# Recognition of a Bacterial Glutaredoxin by an Antibody Fv

The target was a glutaredoxin from Sphingobacterium, a member of a family of small thiol-disulfide redox proteins. Its site comprised several loops and a short helix, presenting an aromatic side chain among acidic and basic ones. No experiment lies behind the structures or affinity outcomes described here; all are predictions.

Target sequence: MARIIKFEKNDCVPCDQVSAYLDNKGISYERVNPFDEPELAVKFKVRTVPTVIVLNGEEIQHRIIGFKPQELEEAIAQ

Starting Fv: VH: EVQLQQSGPELVKPGASVKISCKASGYTFTGHHMNWVKQSHGKNLEWIGLINPGNGKTRYNQKFKGKATLTVDKSSRTAYMELLSLTSEDSAVYYCARLGKDSPEMDVWGAGTTVTVSS VL: DIQMTQTTSSLSASLGDRVTISCRASQDIEGYIHWYQQKPDGTVNLLIFYADELHSGVPSRFSGSGSGTDYSLTISNLEQEDIATYFCQQMLRTPWTFGGGTKLEIK

Structure prediction before any mutation:
């Protein structure tokens, strides 16, 4: 099962759009505020929110910056 | 208009504590982390720590652990910093500064609060 | 801790000049650097974030550049209101640290 991390913050419309998309698809993901976890944001080279990181083990399979439904669909494909 | 209004100057004795405030207006208070920065001798800037006003979570520069305590009051949109066991080395100007909405730069700063520790 | 060094503590230049302020990090900071202007009255303004991105409302005569450990702030066509002290800050790793500042004066 791929690990999905969504970097997000409050008062962020595109962050809400990504959550709505993932929630509608029934996808489990970790929510991380990059300013609560700045070392994690640097580890994954996250400079903006929303950013979705999809991992297989320790390898990044997808990096989706912003609300991009086509890229999200490809990242969660069974 | 986004503003951070800091409390006025403090003259305090060694060994005392002081609590200074930073009242936010013109934006959603819980949407931006709040930093505190020390400026010594009008020159050196040091990051003290930050607080997430949405959940109260803090991060501190190790140098200031035990010296500074960061809190927020969401209802008054005010961030606080308490400085403990004051010495002359704590005499400085202290700034609050919020983080940007989408990136970690300190995009709005308060005018600073001068703390003077004298015997 | 990552140390940030601004070797030049003060600069004098003439109106209209092009001025470059340098900042060196003790290790690669991957462009996680921001630039601030502190006016003589103590007012602090953000100028540049992520090494080269201009903050909203900042005049286009300000620009940033660099990579790795070496970064610069450039002010083209220097104006009277540019009298200030300029600070770099790294935000790659906590504690987030500032350079010592470069005071800019107009001849």
């Amino acid at each position: 099962m791929a690990r999905i991390i969504k970097f997000e913050k409050n008062d962020c419309v595109p962050c809400d759009q990504v959550s709505a998309y993932l929630d509608n698809k029934g996808i489990s993901y970790e929510r991380v505020n990059p300013f609560d976890e700045p070392e994690l944001a640097v580890k994954f080279k996250v400079r903006t929110v929303p950013t979705v990181i999809v991992l297989n083990g320790e390898e990044i399979q997808h990096r989706i910056i912003g609300f991009k439904p086509q890229e999200l669909e490809e990242a969660i494909a069974q | 208009e986004v503003q951070l209004q800091q409390s006025g100057p403090e003259l305090v004795k060694p060994g005392a504590s002081v609590k200074i405030s930073c009242k936010a207006s013109g934006y959603t208070f819980t949407g931006h982390h709040m930093n505190w920065v020390k400026q010594s001798h009008g020159k050196n800037l040091e990051w003290i720590g930050l607080i997430n006003p949405g959940n109260g979570k803090t991060r501190y520069n190790q140098k200031f652990k035990g010296k500074a305590t960061l809190t927020v009051d969401k209802s008054s949109r005010t961030a606080y910093m308490e400085l403990l066991s004051l010495t002359s080395e704590d005499s400085a100007v202290y700034y609050c500064a919020r983080l940007g909405k989408d990136s970690p730069e300190m995009d709005v700063w308060g005018a600073g609060t001068t703390v003077t520790v004298s015997s | 801790d990552i140390q940030m060094t601004q070797t030049t503590s003060s600069l004098s230049a003439s109106l209209g000049d092009r001025v470059t302020i340098s900042c060196r990090a003790s290790q690669d900071i991957e462009g996680y650097i921001h630039w601030y202007q502190q006016k003589p009255d103590g007012t602090v303004n953000l100028l540049i974030f992520y090494a080269d991105e201009l903050h909203s409302g900042v005049p286009s005569r300000f620009s940033g550049s660099g990579s790795g450990t070496d970064y610069s702030l450039t002010i083209s066509n220097l104006e009277q209101e540019d009298i200030a002290t300029y600070f770099c800050q790294q935000m790659l790793r906590t504690p987030w640290t500032f350079g010592g500042g470069t005071k800019l004066e107009i001849k």

Numbering is sequential along each chain. The prefixes H: and L: mark the antibody's heavy and light chains, and unprefixed residues belong to the target. Each design was made from, and compared with, the best one so far, called the template.

In the starting model, the heavy chain gathered around Phe35 and Asp36, with H:Lys57 and H:Arg59 forming salt bridges to Glu37 and Glu39. The light chain lay against Pro38, Val42 and Arg47, and L:Glu30 paired with Lys45.

## Around Phe35 and Arg47

The first design, H:L50E/H:G100F, replaced two residues that only grazed Phe35. It was predicted to bind more weakly. H:Phe100 packed against Arg47, while H:Glu50 found no stable partner. The pose shifted, bringing H:Asp102 onto Thr48 and Val49 but separating H:Leu99 from Phe35, H:His33 from Asp36 and H:Arg59 from Pro38. The new contacts apparently did not repay these central losses, though neither change was tested alone.

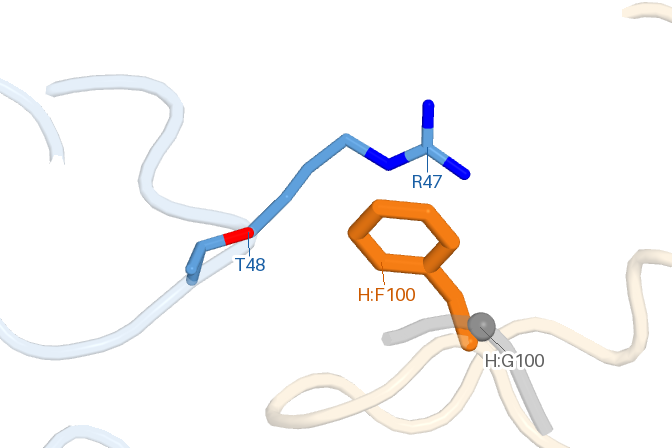
H:G100F near Arg47 and Thr48, with the old binder laid onto the new pose, the old side chain gray, the new one orange and target residues blue. Each close-up shows one of several predicted models, with close polar atoms joined by dashes; some don't hold up in repeat predictions, and the text doesn't count them.

L:G31P altered a CDR-L1 glycine that lay just within reach of Arg47. This change was expected to reduce affinity, and no reliable pose emerged. Proline restricts the backbone far more than glycine does, and may have disturbed a loop whose neighboring residues both held Arg47.

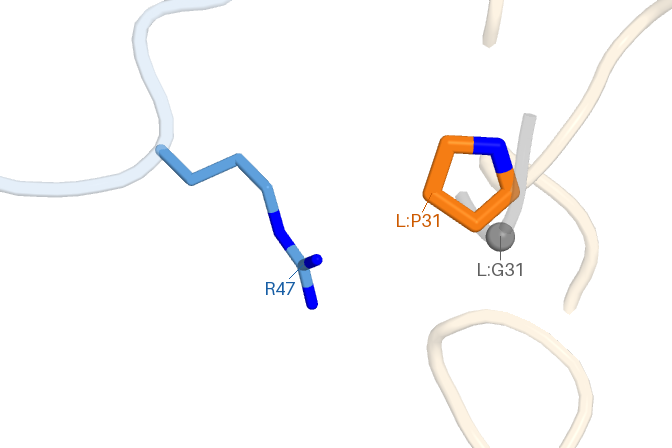
L:G31P beside Arg47.

## The Lys9 to Asp11 loop

H:Gly54, in CDR-H2, had no steady contact with the target. Its replacement in H:G54D was predicted to be beneficial, and this design became the template. The aspartate rested against Asn10, and H:Thr30 gained a backbone hydrogen bond to the same residue. A short polar side chain plausibly suited this polar loop, extending the interface where glycine could not reach.

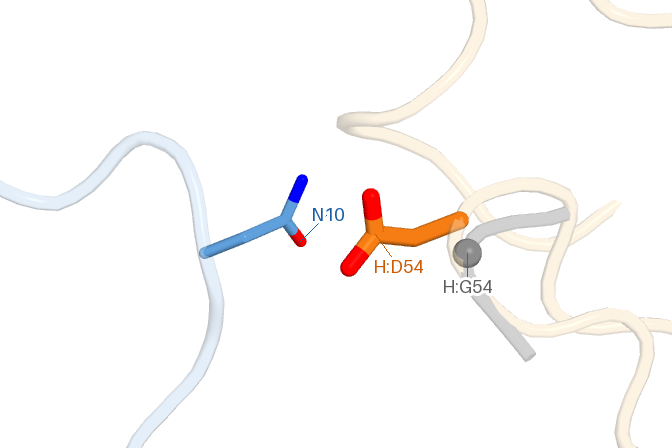
H:G54D beside Asn10.

H:G31F changed a CDR-H1 glycine whose backbone was hydrogen-bonded to Lys9. Weaker binding was predicted. The ring packed on Asn10 and Asp11, but the backbone bonds from H:Gly31 to Lys9, H:Thr30 to Asn10 and L:Glu30 to Arg47 disappeared. H:Asp54 switched to hydrogen bonding with Asn10, and Lys9 gained a salt bridge with H:Asp102 while nearing the like-charged H:Lys101. The added bulk probably prevented a close backbone approach.

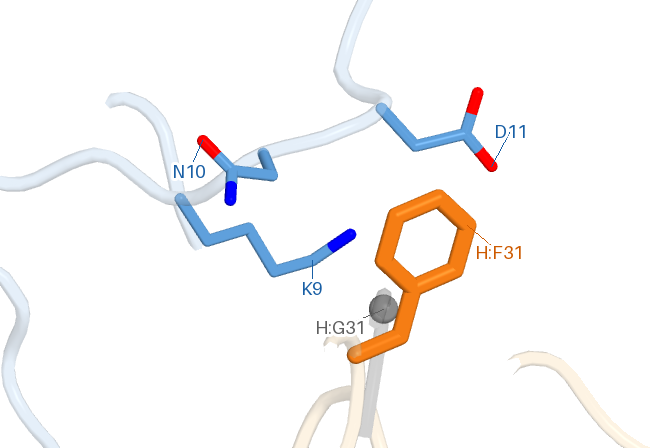
H:G31F with Lys9, Asn10 and Asp11.

## The central helix and its flanks

In H:L99G/L:Y32F, the changes fell on a leucine packed against Phe35 and a tyrosine packed against Val42 and Arg47. The design was expected to reduce affinity sharply, and it yielded no dependable pose. Removing the leucine side chain probably left a hollow beside Phe35, but the loss of the tyrosine hydroxyl could also have contributed.

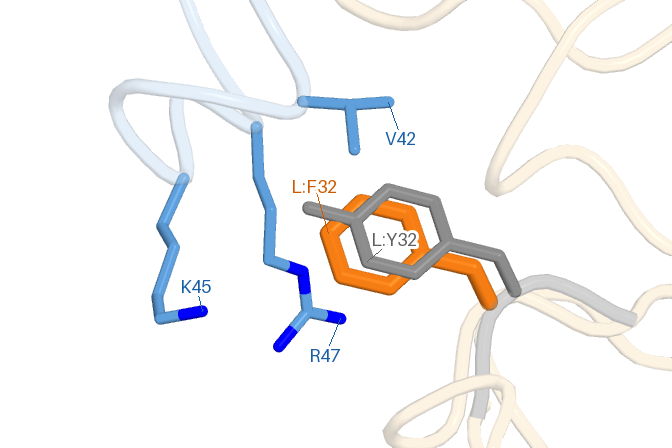
L:Y32F with Val42, Lys45 and Arg47.

L:G31P/L:T94S revisited the glycine near Arg47 and changed a threonine that was hydrogen-bonded to Glu39. The pair was predicted to be deleterious. This time the proline was modelled against Arg47, but L:Glu30 lost its backbone bond to that residue, consistent with a strained loop. L:Ser94 kept a hydroxyl yet scarcely reached Glu39, perhaps lacking the methyl group that helped orient threonine. Either loss could have mattered.

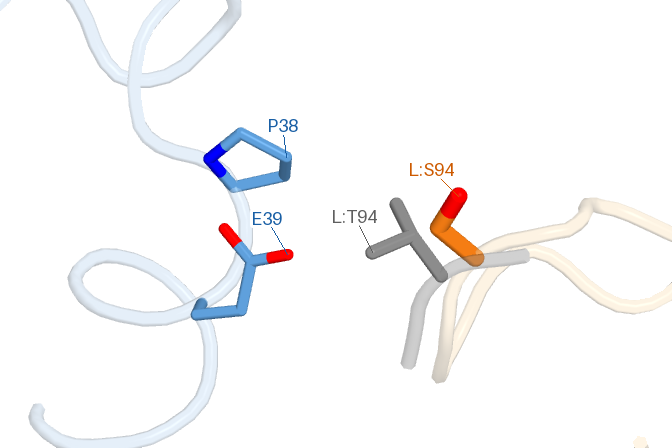
L:T94S with Pro38 and Glu39.

L:T94R placed a positive charge at the same threonine, opposite Glu39. The design was predicted to bind much more weakly, with no trustworthy pose from which to read contacts. Although the charges were complementary, arginine may have been too long for this position, and Glu39 already had a partner in H:Arg59.

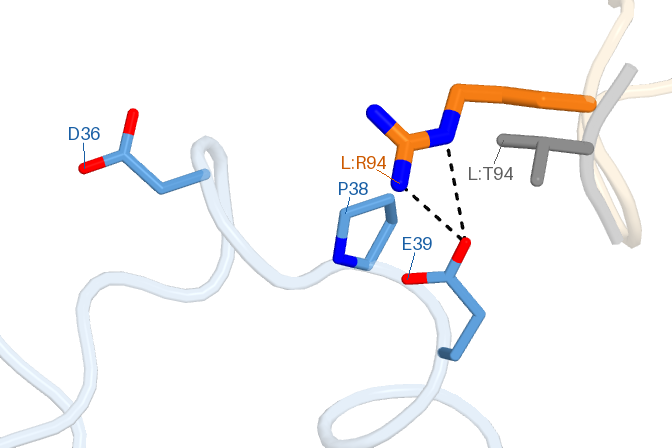
L:T94R with Asp36, Pro38 and Glu39.

## The polar rim from Lys9 to Asp36

H:G31L/H:N55D replaced the glycine bonded to Lys9 and an asparagine at the fringe of Asp36. Affinity was expected to fall. Like phenylalanine before it, the leucine packed on Asn10 and Asp11 at the expense of the backbone bonds to Lys9 and Asn10. H:Asp55 brought a negative charge close to Asp36, and H:Arg59 left Pro38. New polar contacts, including a salt bridge from H:Asp102 to Lys9, apparently could not offset crowding, repulsion or both.

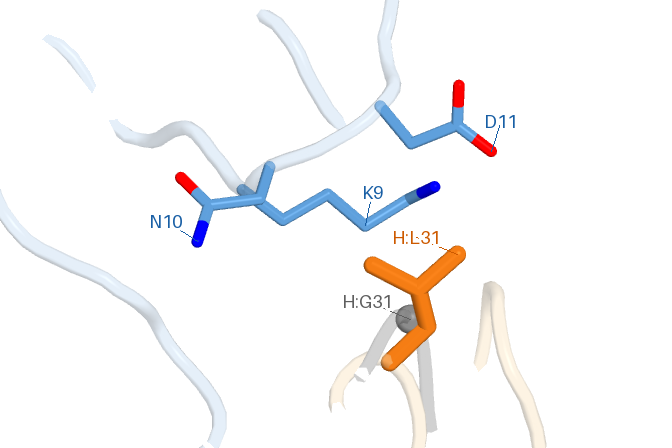
H:G31L with Lys9, Asn10 and Asp11.

## CDR-H3 and its neighbors

H:Asp102 made only glancing contact with Phe35 and the Arg47 to Val49 stretch, while L:Tyr32 lay on Val42 and Arg47. Changing both, in H:D102N/L:Y32W, was expected to enhance affinity, and the design became the template. H:Asn102 packed on Val49, with a backbone hydrogen bond to Thr48 and a backbone-to-backbone bond with Val49. The larger ring of L:Trp32 extended to Val46. A neutral amide is easier to bury than a carboxylate, and tryptophan offers more nonpolar surface, so either change could have been responsible.

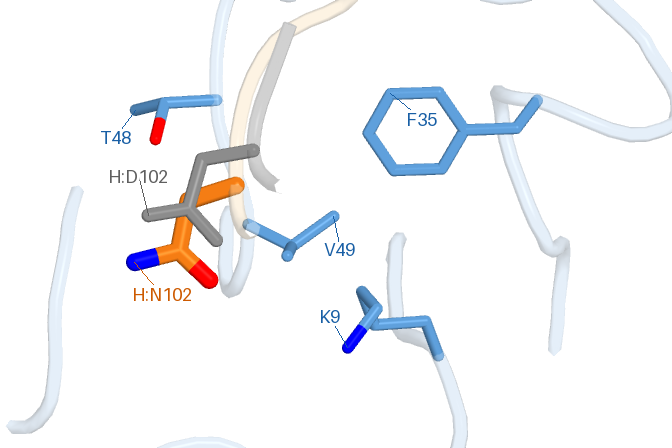
H:D102N with Lys9, Phe35, Thr48 and Val49.

H:H33D replaced a histidine that both packed on Phe35 and formed a hydrogen bond with Asp36. The change was predicted to be deleterious. The aspartate still touched Phe35, but the hydrogen bond gave way to two neighboring carboxylates, the likeliest source of the penalty. Elsewhere, H:Asn102 lost its packing on Val49, while H:Asn52 packed on Asp36 and L:Trp32 on Ala41.

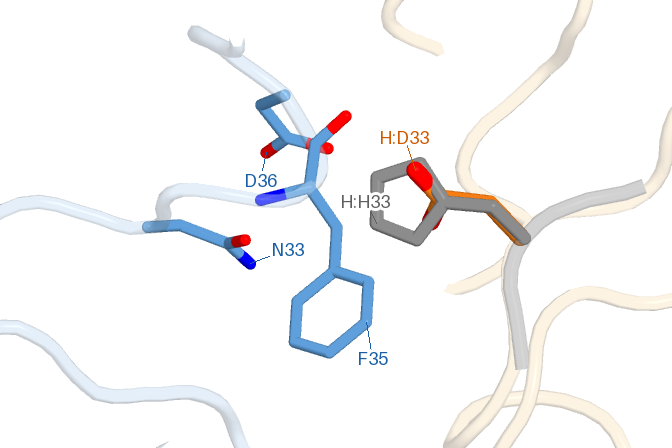
H:H33D with Asn33, Phe35 and Asp36.

H:S103A removed the hydroxyl from a serine that merely brushed Phe35 and Arg47. This design was predicted to bind more weakly. The alanine formed a backbone-to-backbone bond with Arg47, but H:Asn102 lost its corresponding bond with Val49, H:Lys101 its bond to Lys9, and H:Asp54 its contact with Asn10. The serine may therefore have served mainly to shape CDR-H3.

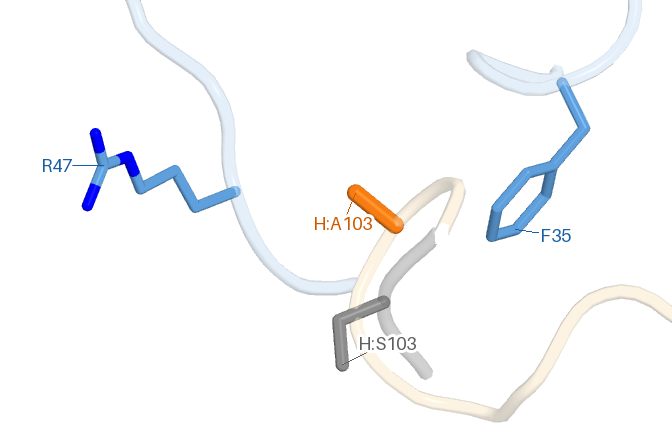
H:S103A with Phe35 and Arg47.

The adjacent proline, which packed on Phe35, was changed in H:P104A. The substitution was predicted to be neutral, and the template was kept. Alanine preserved the contact, suggesting that a small nonpolar group sufficed. H:Thr28 gained a hydrogen bond to Asp11 and L:Trp32 reached Ala41, while the salt bridge between L:Glu30 and Lys45 was lost.

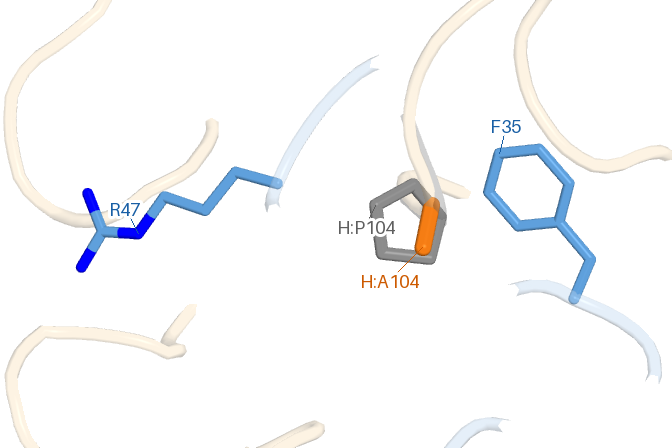
H:P104A with Phe35 and Arg47.

H:T30V/H:S103I changed the threonine whose backbone bonded to Asn10, together with the serine near Phe35 and Arg47. The combination was expected to reduce affinity. Valine kept the backbone bond, and isoleucine packed on Pro34 and Phe35. However, H:Lys101 lost its bond to Lys9, and H:Asn102 those to Thr48 and Val49. The resemblance to H:S103A pointed to the missing serine, although a cost from the valine could not be excluded.

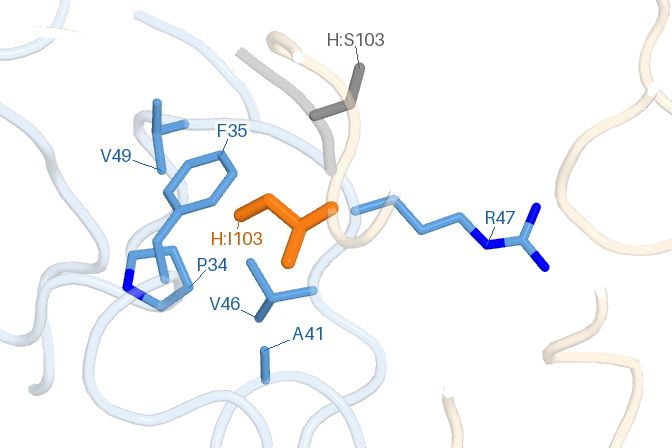
H:S103I among Pro34, Phe35, Ala41, Val46, Arg47 and Val49.

In H:K101H/L:M91Q, the old lysine had a backbone hydrogen bond to Lys9, and the old methionine only skimmed Val42. Tighter binding was predicted, making this design the template. H:His101 formed hydrogen bonds to Lys9 and the backbone of Asp11, and packed on Cys12. L:Gln91 stayed marginal to Val42, while L:Trp32 added Ala41. A compact, largely neutral imidazole probably suited the surroundings of Lys9 better than another positive charge, though the histidine was never tested separately.

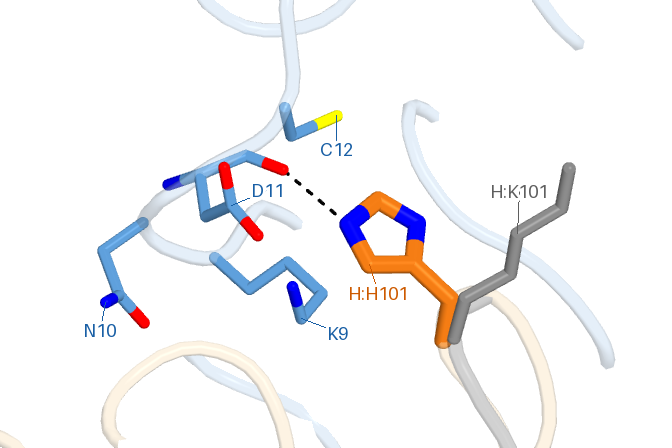
H:K101H with Lys9, Asn10, Asp11 and Cys12.

H:D54T/H:N102I revisited the aspartate resting on Asn10 and the asparagine bonded to Thr48 and Val49. Affinity was expected to stay about the same, so the template stood. H:Thr54 formed a hydrogen bond to Asn10. H:Ile102 packed on Thr48 and Val49, keeping only the backbone bond with Val49, and H:His101 lost touch with Cys12. Neither position seemed to demand one particular side chain, although opposing effects might have cancelled.

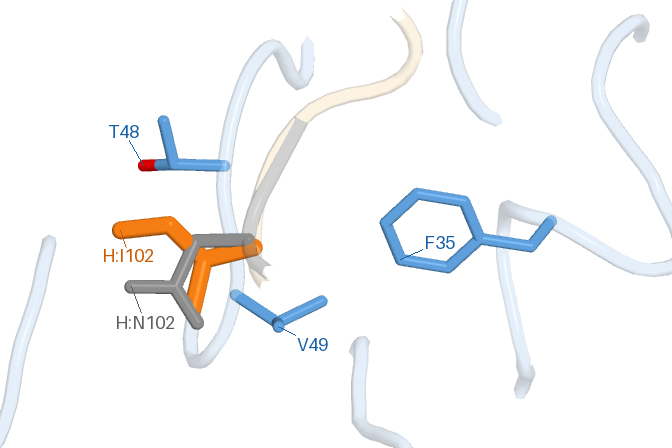
H:N102I with Phe35, Thr48 and Val49.

H:P104E put an acidic residue in place of the proline against Phe35. It was predicted to be strongly deleterious. The glutamate still touched Phe35, but H:His101 lost Cys12 and L:Trp32 lost Val46. Since alanine had been tolerated, the likely cause was a longer, charged side chain in nonpolar surroundings, more than the absence of the proline ring.

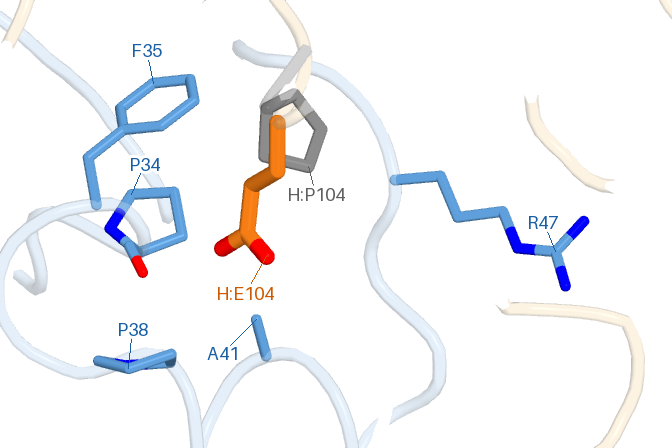
H:P104E among Pro34, Phe35, Pro38, Ala41 and Arg47.

## The interface as a whole

The best design carried H:G54D/H:K101H/H:D102N/L:Y32W/L:M91Q. It was predicted to bind far more tightly than the starting Fv, and its interface was modelled with confidence.

Final Fv: VH: EVQLQQSGPELVKPGASVKISCKASGYTFTGHHMNWVKQSHGKNLEWIGLINPDNGKTRYNQKFKGKATLTVDKSSRTAYMELLSLTSEDSAVYYCARLGHNSPEMDVWGAGTTVTVSS VL: DIQMTQTTSSLSASLGDRVTISCRASQDIEGWIHWYQQKPDGTVNLLIFYADELHSGVPSRFSGSGSGTDYSLTISNLEQEDIATYFCQQQLRTPWTFGGGTKLEIK

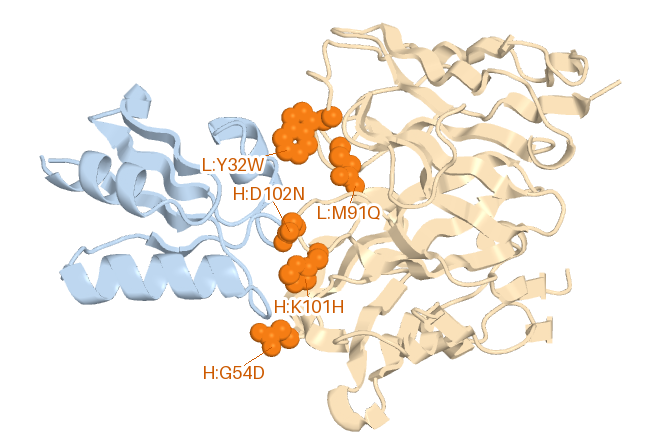
The final complex, with the target pale blue, the binder pale orange and side chains that differ from the start as orange spheres.

The predictions favored a nonpolar core ringed by well-matched polar groups. Phe35 was enclosed by H:His33, H:Leu99 and a small nonpolar residue at H:104. Pro38 lay against L:Trp96, and L:Trp32 supplied a broad aromatic face for Ala41, Val42, Val46 and Arg47, assisted by L:Leu92 and L:Tyr50. The acidic stretch from Asp36 to Glu39 was met by hydrogen bonding from H:His33, H:Asn52 and L:Thr94 and by the positive charges of H:Lys57 and H:Arg59, while L:Glu30 faced Lys45.

At the edges, the favored designs had a short polar residue at H:54 for Asn10, histidine at H:101 for the Lys9 to Cys12 loop, and an uncharged residue at H:102 whose backbone paired with Val49. They kept glycine at H:31 and L:31, and serine at H:103. The predictions argued against acids beside Asp36 or at H:104, arginine at L:94, and added packing that came at the price of established backbone hydrogen bonds.